Tuning a nanobody against NAA10

Our target was NAA10, the catalytic subunit of the N-terminal acetyltransferase A complex. The site was a largely helical surface, with exposed hydrophobic side chains bordered by charged ones.

The target sequence: MVCIRRATVDDLLAMQACNLMCLPENYQMKYYLYHILSWPQLLYVAEDYNGRIVGYVLAKMEEESNECHGHITSLAVLRTHRKLGLATKLMTAAQAAMEQVYEAEYVSLHVRRSNRAAFNLYTETLGYKINDVEAKYYADGEDAYDMRKNLKGKQNHHHAHGHHHHHGGGCCSGDAKVVETAQAVDGKAVSK

The starting nanobody: QVQLQESGGGSVQPGGSLTLSCAASGYTSSTRILGWFRQAPGKENEGVAAILDSNGRTTYADSVKGRFTISRDNAKDTVYLRMNSLKPEDTAIYYCASFEPPRGLSRFKDYWGQGTQVTVSS

Predicted starting complex, target first:
Amino acid sequence: MVCIRRATVDDLLAMQACNLMCLPENYQMKYYLYHILSWPQLLYVAEDYNGRIVGYVLAKMEEESNECHGHITSLAVLRTHRKLGLATKLMTAAQAAMEQVYEAEYVSLHVRRSNRAAFNLYTETLGYKINDVEAKYYADGEDAYDMRKNLKGKQNHHHAHGHHHHHGGGCCSGDAKVVETAQAVDGKAVSK
Amino acid sequence: QVQLQESGGGSVQPGGSLTLSCAASGYTSSTRILGWFRQAPGKENEGVAAILDSNGRTTYADSVKGRFTISRDNAKDTVYLRMNSLKPEDTAIYYCASFEPPRGLSRFKDYWGQGTQVTVSS
């Protein structure tokens, strides 16, 4: 039995622990604090029946973009709990909040070109499309797909989508540097 | 240059109250986390309370929830920590801090005050 819920400040250490077990891209605690204070509705955890955090999504709104959009900073599910639809549920909760609370027009993320499972999740299950390929985006030199999904009512997904989502107005200003910011939080991140 | 100056520390008996103030100057951005941290002798620095300047949202350490309140005067660059029901365990040097999130490829910019002593003893 795994429940998807909004994260609280008490979850941040467990989210970081899950991140450390799942991904080479790690973040300082103050970056988690920045996320939860700035966009508390965009952080979700998957919690098992013992209260253990087995997955999370860390997401934000772009502050310095001329466009109103969200960004998925990090998504992870422990290997023991994969293939249960948890990643889809976490992403869906964050994306719904981006649209409903912040009126985001689209959401973006980066994914390793070699990560076929994540790529298939984003394209086949979640409806993301490739926007760009960013060479040597990751610290080890691997390229990333820059991917986007529209959240507002252009009717791009009349059939599978089916729900009446809100359209958004403007966000805080800024640009797409937020992606690099998520990678650069501790100062050892790859510069691109 | 960001400058932070704490005041309001002192000695109180258990169950007493104090309010700390942190005067801030030199900010060029409203996107920052303002916080109170404390360090007891021989212990690591720990977070007590934080507030995000841009929206006023707050968070607290479990050990102080319900007893301490962080607040900010929007018209003056001053952050407060109201401390009620003080315990001997709250004895520490209390520091005001400001953290500016990364812009582009930079790190967080951390600014710290000099600290103010709070002593709770019978």

All structures and binding changes here were computed from a model, and none was measured. Numbering runs sequentially along each chain, without an antibody scheme.

Initially, the nanobody's CDR2 gathered around target Leu37, while CDR3 covered target Lys30 and Tyr34. Each nanobody mutant was built from the best design so far, the incumbent, and compared with it.

What Lys109 to Asp did, basically, was reduce predicted binding. This CDR3 lysine had no consistent contact with the target, and the mutant could not be placed reliably, so the contacts offered no explanation.

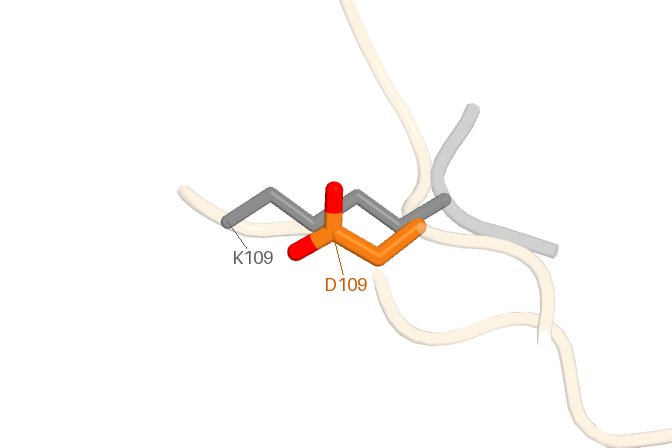
Lys109 to Asp is overlaid on the earlier pose, with the old side chain gray, the new one orange, and no target residues (blue in other close-ups) near enough to draw. Dashes in these pictures mark polar contacts in a single prediction; the text follows the consensus of the predictions, so the two can differ.

Following Asn55 to Arg, Gly104 to Leu and Phe108 to Arg, modelled binding was reduced. Asn55 had hydrogen-bonded to the backbone of target Leu37, Phe108 had rested against target Lys30, Tyr31 and Tyr34, and Gly104 had no regular partner. The mutant's pose was uncertain, and no single mutation could be blamed.

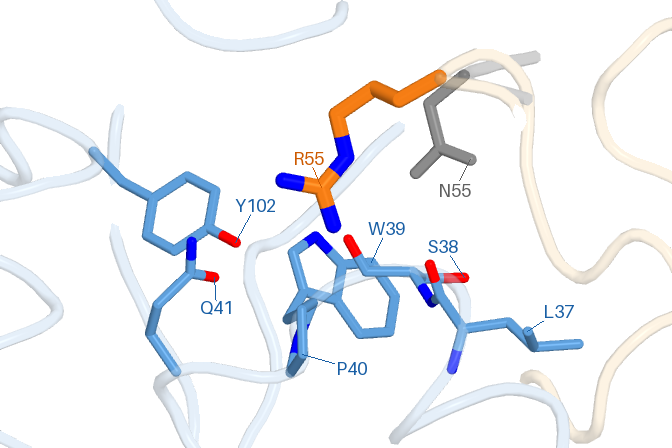
Asn55 to Arg is overlaid on the earlier pose beside target Leu37 through Gln41 and Tyr102.

The Pro101 to Leu mutant was predicted to bind more avidly than the incumbent, and replaced it. Both versions of this CDR3 residue lay against target Tyr34, but the pose shifted. Leucine may have fitted the aromatic ring better, or removing proline may have relaxed the loop.

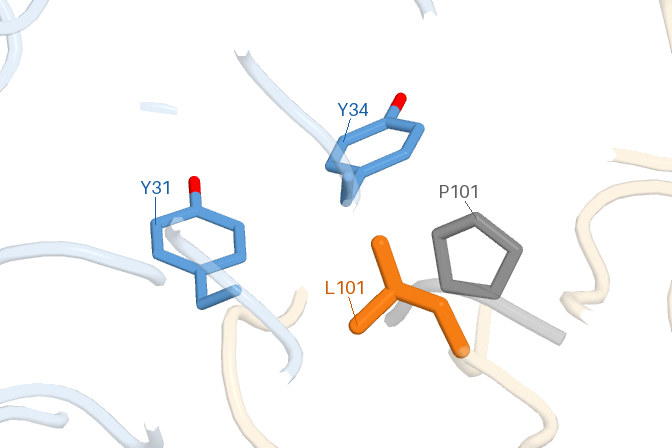
Pro101 to Leu appears with target Tyr31 and Tyr34.

For Phe108 to Asn, the computed effect on binding was unfavorable. Phenylalanine had covered target Lys30, Tyr31 and Tyr34 and made a backbone hydrogen bond with target Gln28, whereas asparagine only grazed Gln28 and Lys30. The nanobody moved, reaching target Leu13 but losing CDR2 contacts with target Leu37 and Ser38, apparently a poor trade.

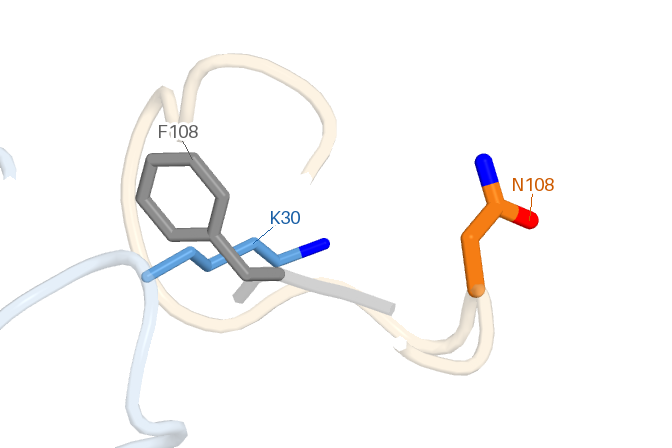
Phe108 to Asn appears near target Lys30, with the old binder overlaid on the new pose.

Let's talk about Ala50 to Tyr, Leu101 to Arg and Lys109 to Asp. Together they hurt predicted binding badly, leaving no dependable pose. Of the original residues, only Leu101 had made substantial contact, with target Tyr34. A charge there may have been costly, though it was not tested alone.

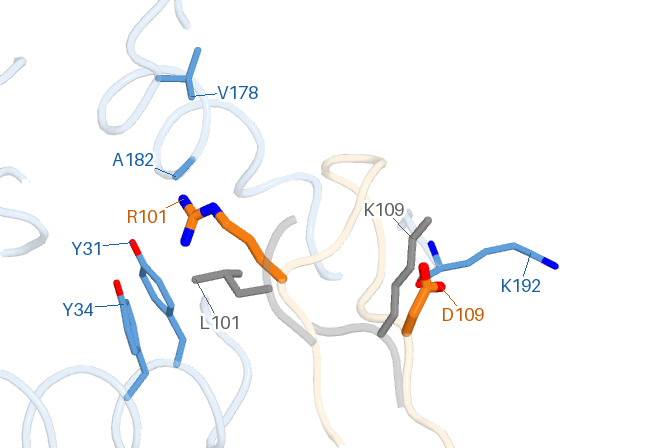
Leu101 to Arg and Lys109 to Asp are overlaid on the earlier pose with target Tyr31, Tyr34 and Lys192.

Leu105 to Lys with Asp110 to Trp greatly weakened modelled binding. Leu105 had merely brushed target Tyr31, but Asp110 had formed a salt bridge with target Lys30. Tryptophan cannot supply that negative charge, a plausible cause, although the new arrangement remained unresolved.

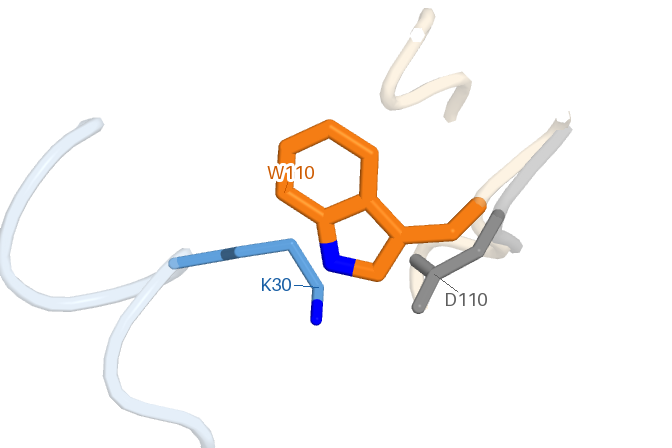
Asp110 to Trp is overlaid on the earlier pose beside target Lys30.

What Arg107 to Ser did was lower predicted binding. The long CDR3 arginine had leaned on target Gln28 and Lys192, while serine just skimmed target Gln28 and Val190. It was probably too short to keep that packing.

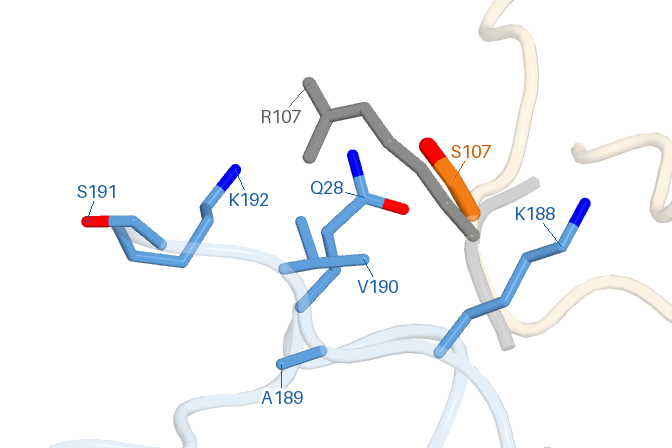
Arg107 to Ser appears with target Gln28 and Lys188 through Lys192.

After Arg57 to Gln, Phe99 to Leu and Arg103 to Leu, computed binding fell sharply. Arg57 had hydrogen-bonded to the target backbone at Leu37 and Ser38, Phe99 had pressed against target Lys30, and Arg103 had formed a salt bridge with target Glu64. No trustworthy pose emerged, and the individual costs could not be separated.

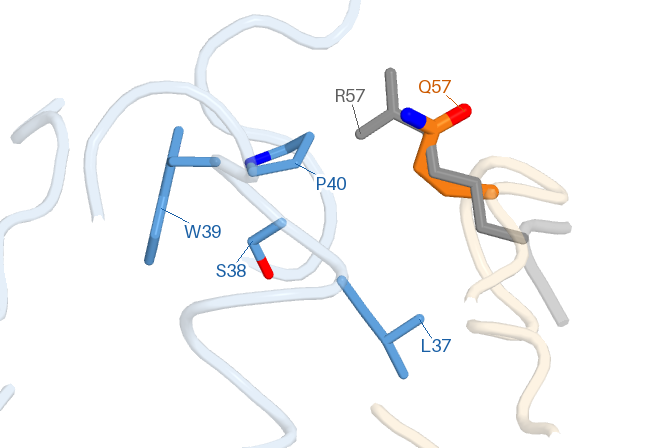
Arg57 to Gln appears with target Leu37 through Pro40.

The mutant combining Ser30 to Gly, Ala50 to Tyr and Thr59 to Leu was expected to bind more tightly, and became the incumbent. In CDR2, alanine and threonine had hardly reached the target. Now Tyr50 met target Leu33, and Leu59 met target Val9 and Leu37. Binder Ile33 also gained contact with that Leu37, while binder position 30 still had no steady partner. Fuller coverage of the hydrophobic patch was a likely reason for the joint gain.

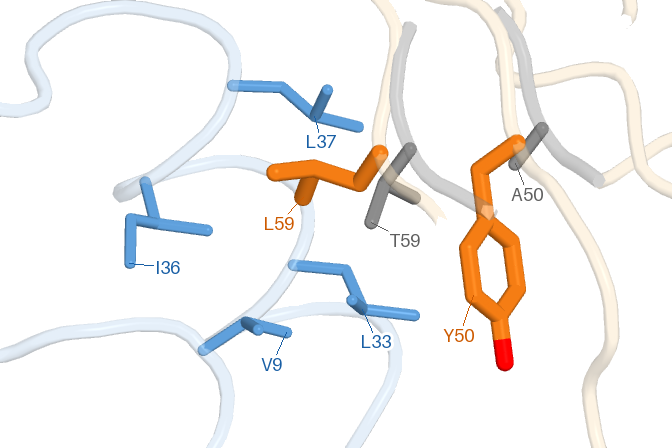
Thr59 to Leu and Ala50 to Tyr appear with target Val9, Leu33, Ile36 and Leu37.

The predicted effect of Leu59 to Asn, Phe99 to Met and Phe108 to Tyr was strongly unfavorable. Position 59 lost target Leu37, and position 108 lost target Tyr31 and Tyr34. As the pose shifted, binder Asn55 and Arg57 also lost their hydrogen bonds to target Leu37. New contacts, including Met99 against target Leu33, evidently did not compensate.

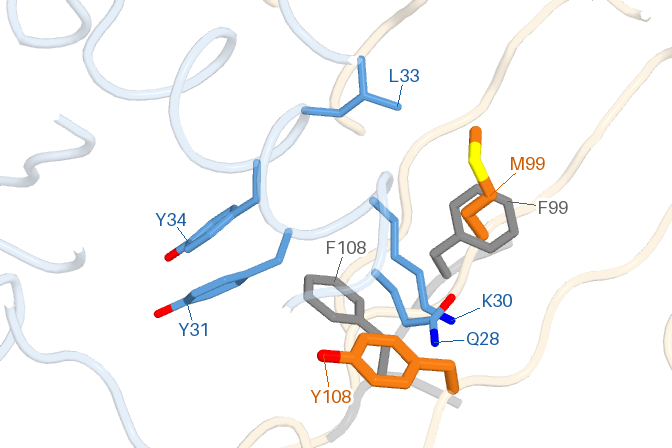
Phe108 to Tyr and Phe99 to Met appear with target Gln28, Lys30, Tyr31, Leu33 and Tyr34.

Let's talk about Phe108 to Asn with Lys109 to Asp. The pair helped predicted binding and was carried forward. In a shifted pose, position 108 traded aromatic packing for a hydrogen bond to target Lys30, Asp109 came within grazing distance of that lysine, and binder Asp62 settled against target Asp10. Polar and acidic neighbors plausibly suited the lysine's positive charge. Notice that each mutation had lost alone in an earlier incumbent, so their pairing, the intervening mutations, or both may have mattered.

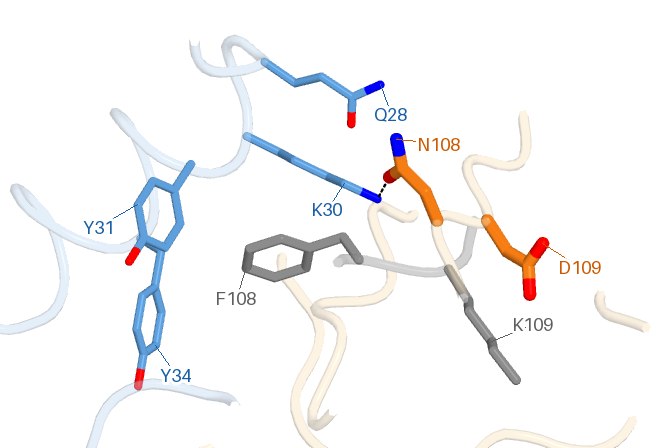
Phe108 to Asn and Lys109 to Asp appear with target Gln28, Lys30, Tyr31 and Tyr34.

Leu59 to Val improved modelled binding and was kept. Valine retained target Val9 and Leu37 but gave up target Ile36, which leucine had by then reached. Binder Arg57 also lost its hydrogen bond to target Leu37. Those losses did not explain the gain, though the smaller hydrophobic side chain may have fitted more comfortably.

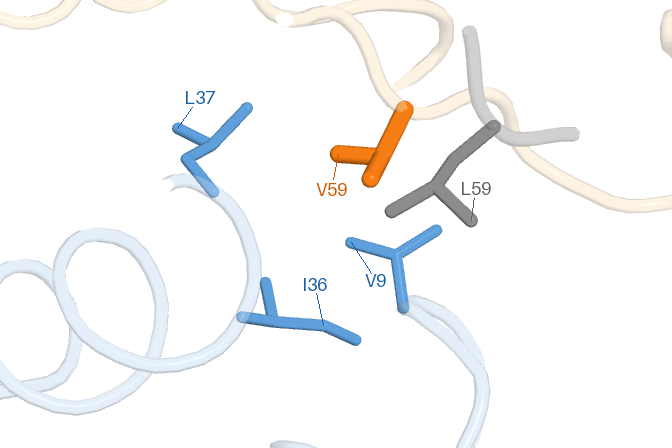
Leu59 to Val appears with target Val9, Ile36 and Leu37.

What Tyr50 to Asp did was cut predicted binding severely. Tyrosine had spanned target Val9 and Leu33, whereas aspartate kept only Leu33 and the pose moved. Putting a small, charged group against hydrophobic surface probably sacrificed both packing and hydration.

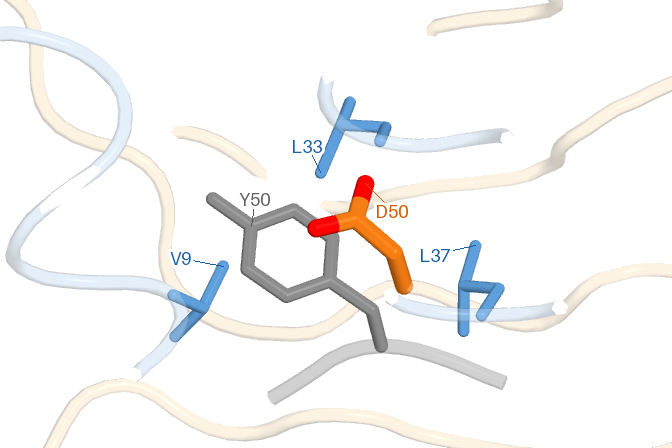
Tyr50 to Asp appears with target Val9, Leu33 and Leu37.

Following Phe99 to Asp, computed binding was greatly reduced. Aspartate still touched target Lys30 but formed no salt bridge, and the shifted pose cost binder Asn55 its hydrogen bond to target Leu37. Phenylalanine may have suited the lysine's hydrocarbon stem, where an opposite charge offers little.

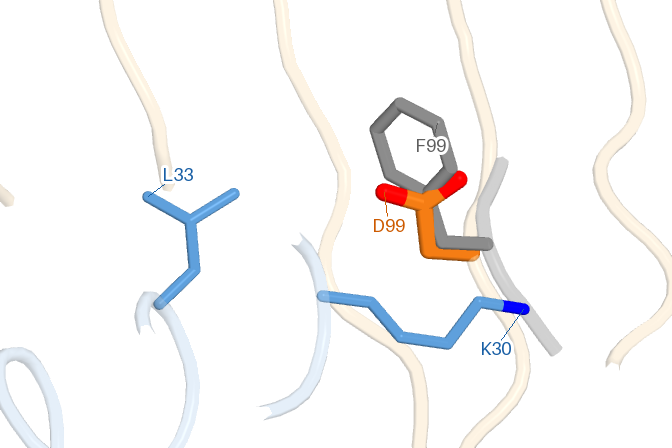
Phe99 to Asp appears with target Lys30 and Leu33.

The mutant carrying Leu52 to Tyr, Asn55 to Phe and Asn108 to Arg was predicted to bind far less avidly than the incumbent. Leu52 had nestled against target Tyr34 and Leu37, Asn55 had bonded to that leucine's backbone, and Asn108 by then only brushed target Lys30. Crowding or a lost hydrogen bond was conceivable, but the pose was too uncertain to tell.

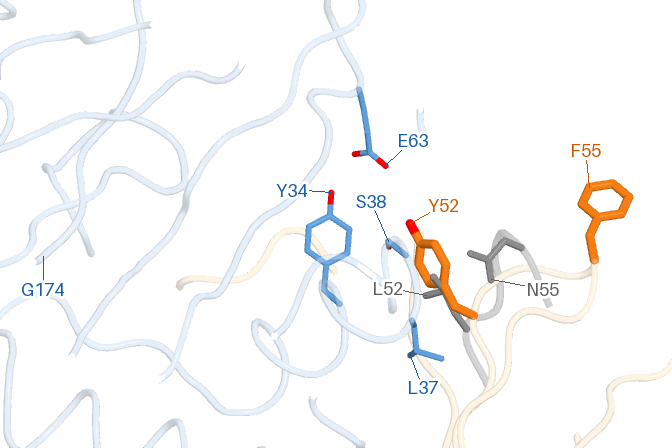
Leu52 to Tyr and Asn55 to Phe are overlaid on the earlier pose with target Tyr34, Leu37 and Ser38.

The best design overall therefore carried Ser30 to Gly, Ala50 to Tyr, Thr59 to Val, Pro101 to Leu, Phe108 to Asn and Lys109 to Asp. Its predicted binding was far better than the starting nanobody's, and its interface was confidently modelled.

The final sequence: QVQLQESGGGSVQPGGSLTLSCAASGYTSGTRILGWFRQAPGKENEGVAYILDSNGRTVYADSVKGRFTISRDNAKDTVYLRMNSLKPEDTAIYYCASFELPRGLSRNDDYWGQGTQVTVSS

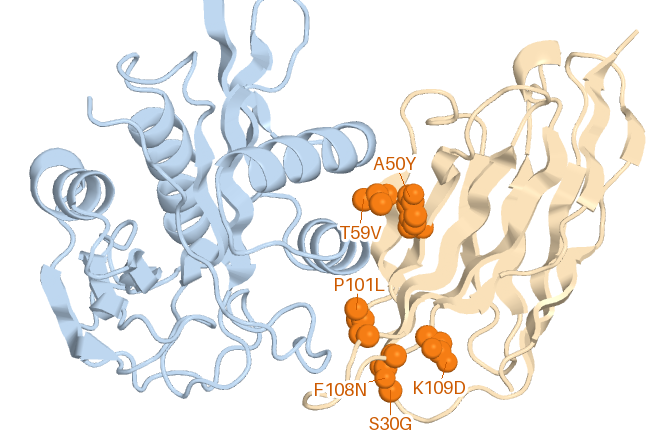
The final complex shows the target in pale blue and the binder in pale orange, with side chains that differ from the start as orange spheres.

So what did this target want? The predictions favored hydrophobic cover over target Val9, Leu33, Tyr34 and Leu37. The binder supplied it through Ile33, Leu52, an aromatic ring at 50, a compact valine at 59 and leucine at 101. Beside that patch, binder Asn55 and Arg57 offered hydrogen bonds to the target backbone. Around target Lys30, the favored binder combined packing from Phe99, a backbone hydrogen bond from Glu100 and a salt bridge from Asp110, with Asn108 and Asp109 adopted only as a pair.

The predictions argued against aspartate at binder positions 50 and 99, against shortening Arg107 to serine, and, less specifically, against combinations that replaced Asn55, Arg57 or Asp110.